# Shaping a minibinder for serine acetyltransferase

The target is a serine acetyltransferase from Actinomycetota, an enzyme of cysteine biosynthesis. The sequence used here may represent only one domain.

Target sequence: MPTDRSDLKSLLAADRAANRDSGKGRLVTAAFRLTAAARDRGDGGSLGRVATLVYRLGIDWVLGIDLPPETRVGPGLAIFHGTGLVVHPTTVIGSDVMLRHGITLGAAGDGRTGDEGTGPRIGDRVTIGAGAIVLGPITVGDDAVIGAGAVVVDDVPDGAVVVGNPARVVRIRERLR

The site spans short strands and their neighbouring loops. The target's Val145, Val161, Val163 and Val170 offer nonpolar surface, while Arg100, Arg168, Arg171 and Arg173 supply positive charge. The binder is a helical protein of 63 residues.

Starting binder: MTVDELFLDEEFNAWLQENIDLGDLTDEDADALNAFLEELGGPFDEETRPRFDAFAAAQRARR

A model of the two together, with the target as the first chain:
Amino acid sequence: MPTDRSDLKSLLAADRAANRDSGKGRLVTAAFRLTAAARDRGDGGSLGRVATLVYRLGIDWVLGIDLPPETRVGPGLAIFHGTGLVVHPTTVIGSDVMLRHGITLGAAGDGRTGDEGTGPRIGDRVTIGAGAIVLGPITVGDDAVIGAGAVVVDDVPDGAVVVGNPARVVRIRERLR
Amino acid sequence: MTVDELFLDEEFNAWLQENIDLGDLTDEDADALNAFLEELGGPFDEETRPRFDAFAAAQRARR
């Protein structure tokens, strides 16, 4: 479905606000949204293919940030540093998510099972610390905090703080809504 | 700085992995840890580390 111009402006504005203190974050998220929009408007044409190529060369190869333009991402994505970010294209990311550097959002399987070849679903307002690895067709609940370096292979409850390898819940803040 | 922001600190998480038995963390141990973190109210750095180490030693002694 093509991205509407007003939807694109809203996404760009939300991402820009989320990355107020991160110039690289503003660049990467804008490039992501513009490339996604070009792919939608191209309807299989050359505009989408050229935008994707430029995006992959500049963002993926030069900056070391592998966020596929087809990834479903809600508004307000914040990226701090971002280097070493690897996101499986089937990953779903909610609104107002903050990502640090060196994060892997990946599928857990070796490709032999269909469901285990799917990336995680990340809820709204989730914060993922540097070096964290989140694997498999799991759900990370709204308002969760994934501690730096955590290896998450099971569902994370709403509001939970998880740390360690394998990640364990060390704190659950009650959801206030 | 909030307690939740502390869990985004790489050095603190390394300390946790080395000093707290996360694999066998009981509800009581988690409650004690969180109470300590709330009371301290500060960052994990060279000046505060001795307090963290003392907490971990005390927790280990209770087991």
């Amino acid at each position: 479905m093509p991205t509407d111009r007003s939807d694109l402006k809203s996404l760009l504005a939300a991402d820009r606000a989320a990355n107020r203190d991160s110039g690289k974050g503003r660049l990467v998220t804008a490039a992501f949204r513009l490339t996604a929009a070009a792919r939608d408007r191209g309807d299989g044409g050359s505009l989408g293919r050229v935008a994707t190529l430029v995006y992959r060369l500049g963002i993926d190869w030069v900056l070391g940030i592998d966020l596929p333009p087809e990834t479903r991402v809600g508004p307000g994505l914040a990226i701090f540093h971002g280097t070493g970010l690897v996101v499986h294209p089937t990953t779903v990311i909610g609104s107002d998510v903050m990502l640090r550097h060196g994060i892997t959002l990946g599928a857990a399987g070796d490709g032999r099972t269909g469901d285990e070849g799917t990336g995680p679903r990340i809820g709204d307002r989730v914060t993922i610390g540097a070096g964290a690895i989140v694997l498999g067709p799991i759900t990370v609940g709204d308002d969760a905090v994934i501690g730096a370096g955590a290896v998450v292979v099971d569902d994370v409850p709403d509001g939970a703080v998880v740390v360690g390898n394998p990640a364990r819940v060390v704190r659950i803040r009650e959801r206030l809504r | 700085m909030t307690v939740d922001e502390l869990f985004l600190d790489e050095e603190f998480n390394a300390w946790l992995q080395e000093n707290i038995d996360l694999g066998d963390l009981t509800d009581e141990d988690a409650d004690a840890l969180n109470a300590f973190l709330e009371e301290l109210g500060g960052p994990f750095d060279e000046e505060t580390r001795p307090r963290f180490d003392a907490f971990a030693a005390a927790q280990r002694a209770r087991r």

Structures and outcomes alike are computed rather than measured, with each effect reflecting how a predicted interface is rated. Every change is made in the binder and judged against the best design so far.

## 1. F7Y

F7Y is predicted to be helpful. Like the phenylalanine it replaces, Tyr7 in the binder's first helix rests against the target's Val161, Val163 and Val170 and shares a backbone hydrogen bond with Ala148. Elsewhere, binder Glu10 gains a hydrogen bond to target His101, while binder Asn34 loses one to target Arg171. The added hydroxyl has no evident partner, so the contacts leave the gain largely unexplained. Tyr7 is carried forward.

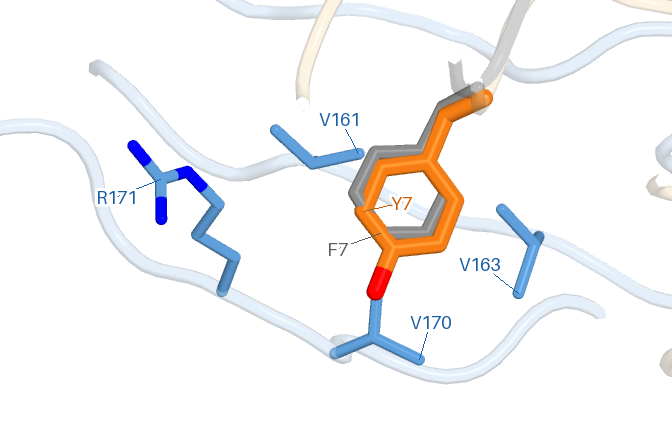
F7Y is shown with the old side chain in gray, the new one in orange, and target Val161, Val163, Val170 and Arg171 in blue. Here and below, any dashes link polar atoms that lie close in one sampled model; the text follows the consensus of the predictions, so the two can differ.

## 2. L22F/A30V

Together, L22F/A30V are predicted to be harmful. In the binder's loop, Phe22 keeps leucine's contact with target Val163 and adds Gly164 and Arg168, including a backbone hydrogen bond to the latter. In the third helix, Val30 presses on target Val170, which alanine only grazes. Binder Leu25, however, leaves Val170 for Arg168. The larger side chains may disturb the loop's fit, although neither can be blamed individually. Both changes are dropped.

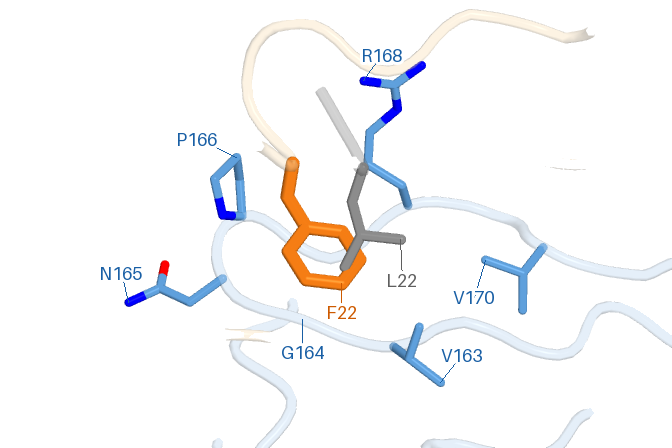
L22F is shown near target Val163, Gly164, Arg168 and Val170.

## 3. D4S

The single change D4S is predicted to be harmful. Asp4, in the binder's first helix, forms salt bridges with the target's Arg171 and Arg173, whereas neutral serine only brushes Arg173. Losing this charge pairing probably explains the cost, and Asp4 stays.

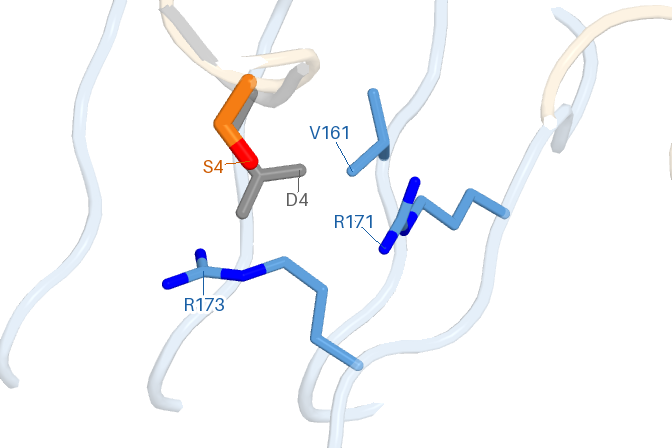
D4S appears beside target Val161, Arg171 and Arg173.

## 4. D4E/Q17R/G23Q

The combination D4E/Q17R/G23Q is predicted to be helpful. Binder Glu4 preserves both salt bridges and, being longer, also reaches target Val145. In the second helix, Arg17 gives up glutamine's hydrogen bond to the backbone of target Asn165 and makes little contact.

In the loop, Gly23 scarcely meets the target, but Gln23 lies against Pro166 and Arg168, hydrogen bonding to the proline's backbone and to the arginine. An amide can both donate and accept hydrogen bonds, which makes this a plausible source of the gain, though it is not tested alone. All three changes enter the best design so far.

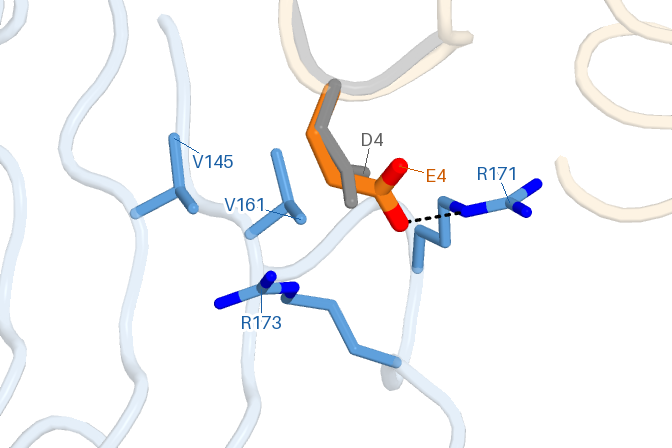
D4E is drawn with target Val145, Val161, Arg171 and Arg173.

## 5. A30S

A30S is predicted to be harmless, leaving the design about level. Alanine and serine both just skim target Val170 from the third helix, and the hydroxyl finds no partner. With nothing gained, Ala30 is retained.

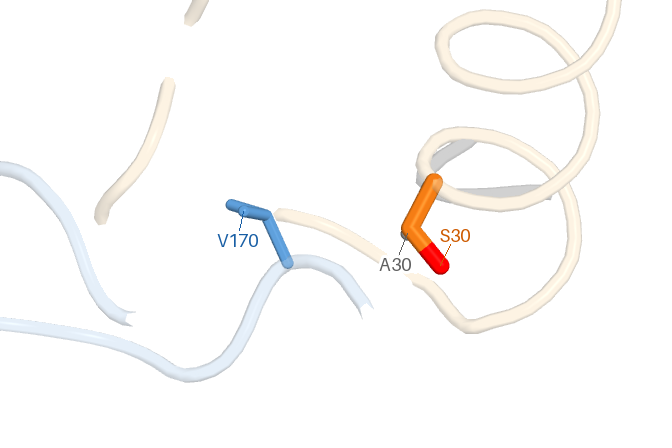
A30S is shown next to target Val170.

## 6. L22R/Q23M

The loop changes L22R/Q23M are predicted to be very harmful. Binder Leu22's contact with target Val163 disappears, as do Gln23's bonds to Pro166 and Arg168, and neither replacement holds a steady contact. Charged arginine is a poor match for valine, and methionine cannot reproduce an amide's hydrogen bonds, so either or both may release the loop. Neither is kept.

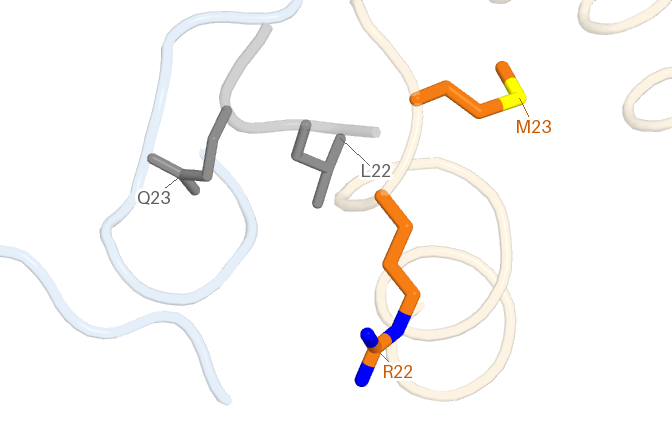
L22R/Q23M is shown with the old binder laid onto the new pose.

## 7. Y7F/Q23E

Y7F/Q23E is predicted to be harmful. Binder Phe7 makes the same contacts as tyrosine, although design 1 favors tyrosine here. Glu23 loses glutamine's hydrogen bonds and only grazes target Asn165, Pro166 and Arg168, perhaps because a carboxylate cannot donate to a backbone carbonyl. Binder Glu4 also loses its contact with target Val145 and its salt bridge to Arg173. Both changes may contribute, and both are discarded.

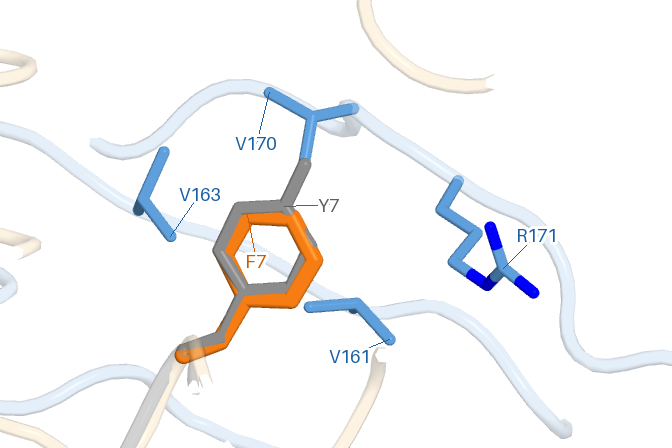
Y7F appears among target Val161, Val163, Val170 and Arg171.

## 8. Y7D/R17Y

Making Y7D/R17Y is predicted to be severely harmful. The binder can no longer be placed reliably, so its new contacts cannot be read. Since Arg17 makes little contact beforehand, the likelier cause is replacing Tyr7's ring with a short, charged group beside three target valines. That remains an inference, and the pair is dropped.

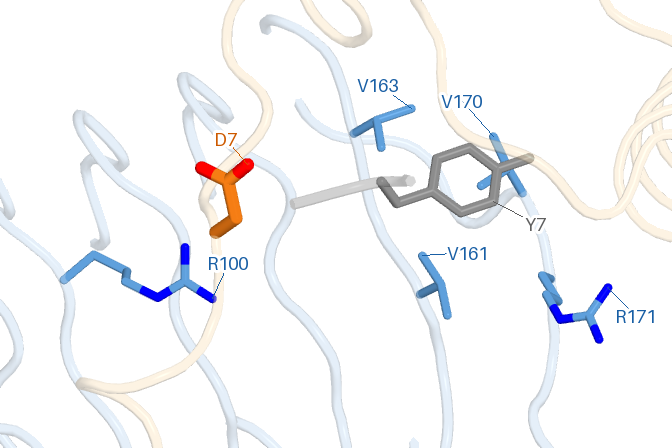
The Y7D variant is laid onto the earlier design's pose, near target Val161, Val163 and Val170.

## 9. E4H

On its own, E4H is predicted to be harmful. Binder His4 still leans on target Arg173, but both salt bridges and the Val145 contact are gone. Histidine is mostly uncharged at neutral pH, so this result, like design 3, suggests that the position needs negative charge. Glu4 remains.

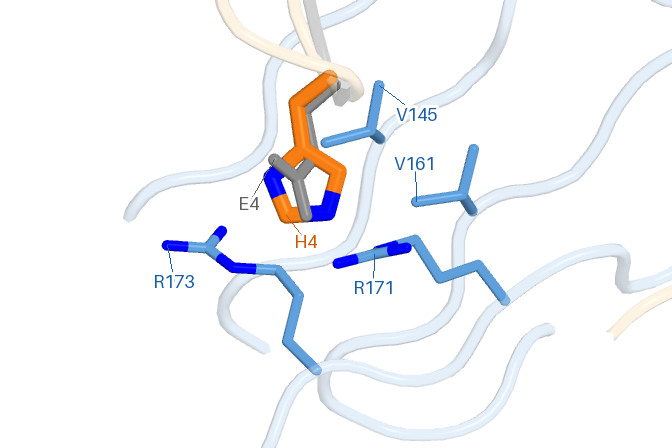
E4H is shown with target Val145, Val161, Arg171 and Arg173.

## 10. E10D/Q23S/E38D

Shortening three side chains with E10D/Q23S/E38D is predicted to be very harmful. In the binder's second helix, Asp10 hardly reaches target Ala130 and Ala148, where glutamate sits snugly. Ser23 loses glutamine's hydrogen bonds, while Asp38 in the third helix preserves the salt bridge to target Arg171. Lost reach at positions 10 and 23 is a reasonable explanation, but their shares cannot be separated. None is adopted.

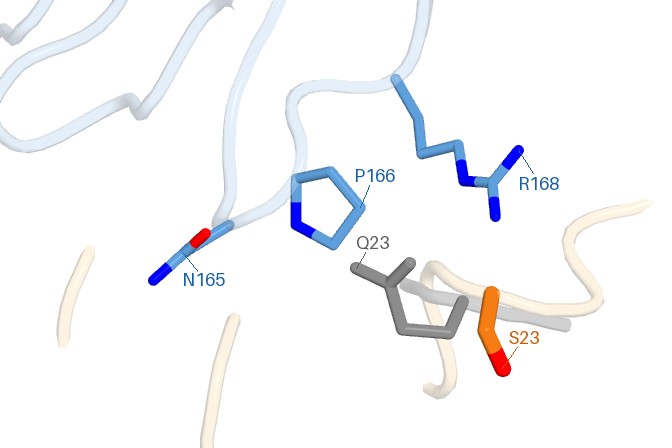
Q23S is drawn beside target Asn165, Pro166 and Arg168.

## 11. D29E/A30K

D29E/A30K, in the third helix, is predicted to be helpful. Binder position 29 has no lasting target contact with either acid. Lys30, unlike the small alanine, lies along target Val170 and hydrogen bonds to the backbone of Val169. Lysine seems suited to this spot because it combines a nonpolar stem with a donor at its tip, though an effect of Glu29 cannot be excluded. Both changes are carried forward.

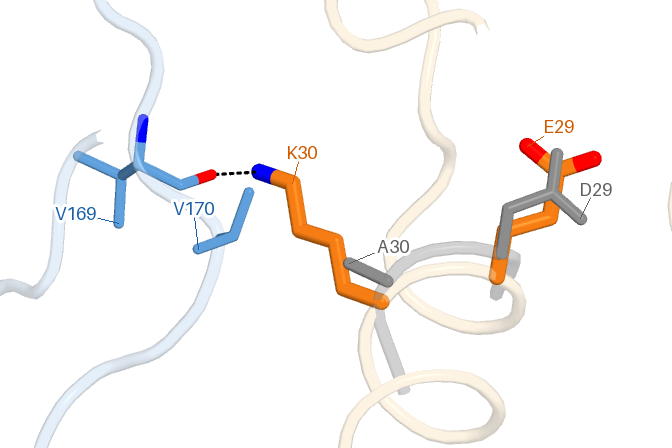
D29E/A30K is shown with target Val169 and Val170.

## 12. L8F/Q23D/E38D

The set L8F/Q23D/E38D is predicted to be strongly harmful. In the first helix, Phe8 keeps leucine's contacts with target Thr127 and Val145 and adds Gly129. Binder Asp23 trades glutamine's packing and hydrogen bonds for a salt bridge to target Arg168, and Asp38 still pairs with Arg171.

Meanwhile, binder Val3 loses its contact with Arg171, and Glu4 loses both its bridge to that arginine and its Val145 contact. The bulky ring may shift the first helix while the loop loses its fit. The best design so far is unchanged.

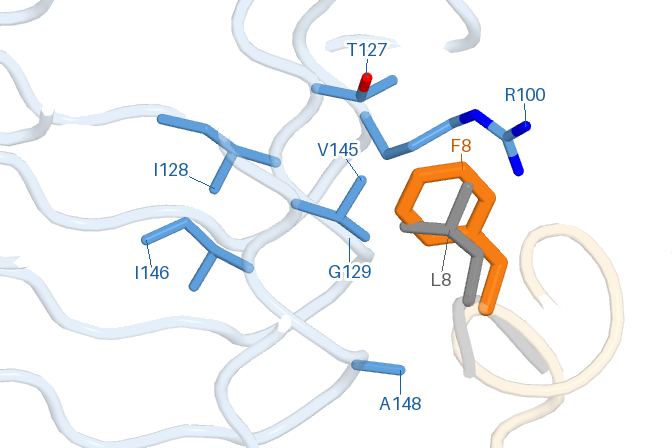
L8F appears near target Thr127, Gly129 and Val145.

## 13. Q23E/K30V

Combining Q23E/K30V is predicted to be very harmful. Binder Glu23 again fails to reproduce glutamine's bonds. Val30 still touches target Val170, but its side chain has no donor for the Val169 backbone. Binder Leu22 and Leu25 gain backbone hydrogen bonds to target Arg168, while Asn34 loses its bond to Arg171, which is present again in the best design so far. The gains apparently do not cover the losses, so Gln23 and Lys30 stay.

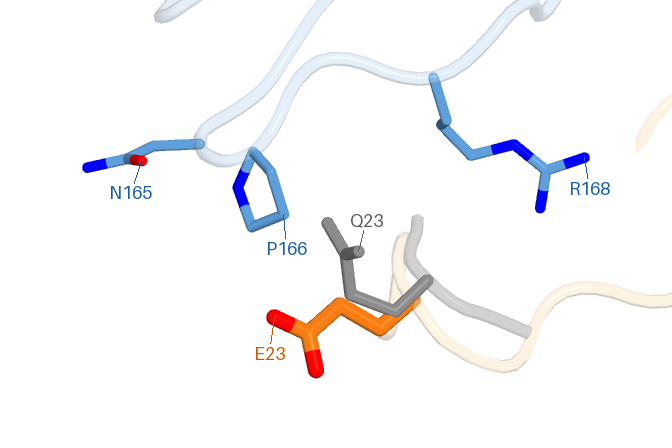
Q23E is shown alongside target Asn165, Pro166 and Arg168.

## 14. L8D

L8D is predicted to be harmful. Binder Asp8 forms a salt bridge with target Arg100 but abandons leucine's packing against Thr127 and Val145. Binder Tyr7 also loses its backbone bond to target Ala148, although Arg17 gains a bond to that backbone. The new charge pair seems to be worth less than the close fit it displaces, and Leu8 is retained.

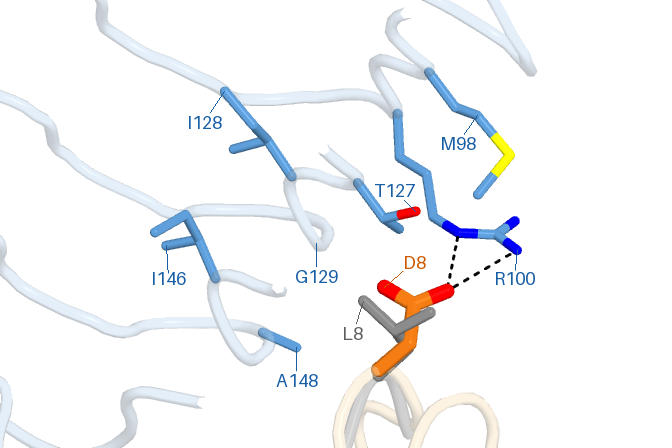
L8D is drawn with target Arg100, Thr127, Gly129 and Ala148.

## 15. L8F/N13L/Q23T

As a group, L8F/N13L/Q23T are predicted to be severely harmful. No dependable binding arrangement emerges, so contacts cannot identify the cause. The changes alter three footholds at once: binder Leu8 on target Thr127 and Val145, Asn13 of the second helix on Ala148, and Gln23 on Pro166 and Arg168. All are rejected.

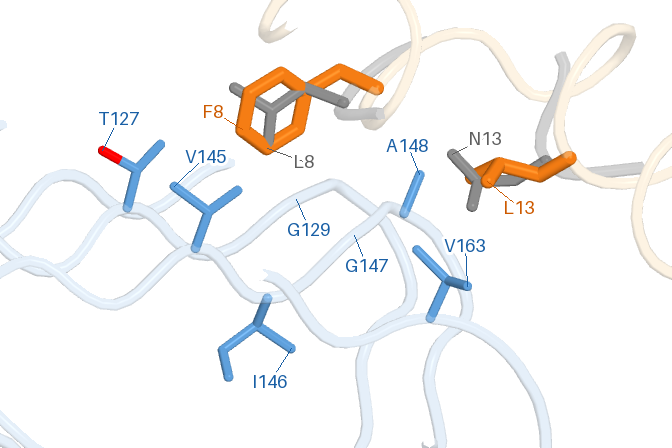
L8F/N13L is shown near target Thr127, Val145, Gly147 and Ala148.

## 16. E4D

The reversal E4D is predicted to be harmless, with essentially no change. Binder Asp4 keeps the salt bridges to target Arg171 and Arg173, though it loses Val145, and binder Asn34 loses its hydrogen bond to Arg171. Charge therefore seems more important than length here, which also hints that design 4 owes its gain to its other changes. Glu4 is kept.

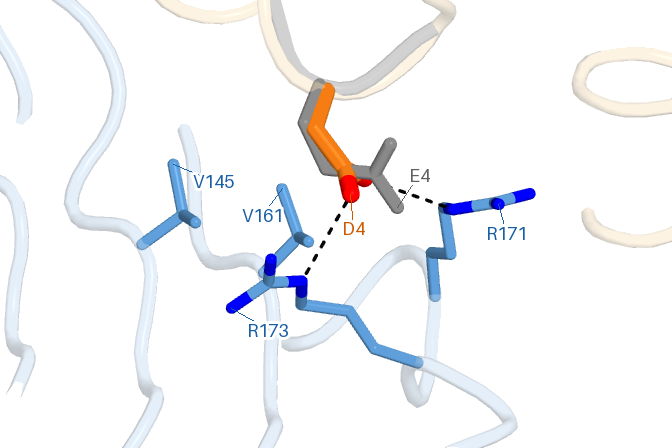
E4D appears with target Val145, Val161, Arg171 and Arg173.

## The final design

Design 11 is the best overall, carrying D4E/F7Y/Q17R/G23Q/D29E/A30K. It is predicted to be far better than the starting binder, and its interface is modelled with confidence.

Final binder: MTVEELYLDEEFNAWLRENIDLQDLTDEEKDALNAFLEELGGPFDEETRPRFDAFAAAQRARR

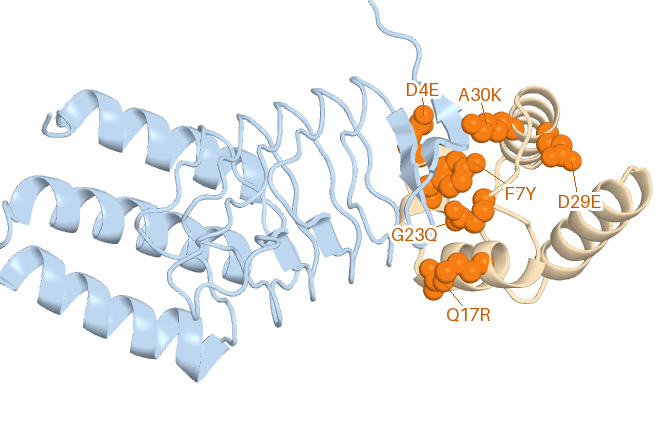
The whole final complex is shown with the target in pale blue, the binder in pale orange, and side chains that differ from the start as orange spheres.

## What this target wants from a binder

The clearest preferences come from single changes in the binder's first helix. The predictions favor either acid at position 4, facing target Arg171 and Arg173, over serine or histidine. They favor tyrosine over phenylalanine at position 7, on the target's valine patch, and leucine over aspartate at position 8, against Thr127 and Val145.

Combined changes give less direct support for leucine at binder position 22, on target Val163, for glutamine at 23, bonding to Pro166 and Arg168, and for lysine at 30, reaching Val169 and Val170. Every design that replaces Gln23 fares worse, though each also changes something else. Binder Val3, Leu16 and Asn34 contact the target but are never varied, and Glu10, Asn13 and Glu38 are never changed alone.

The predictions argue against removing the charge at position 4, putting charged groups on the nonpolar contacts at 7, 8 or 22, and giving up the side-chain donors at 23 and 30. They also give no support to adding bulk or a new salt bridge at the expense of existing packing and hydrogen bonds to the target's backbone.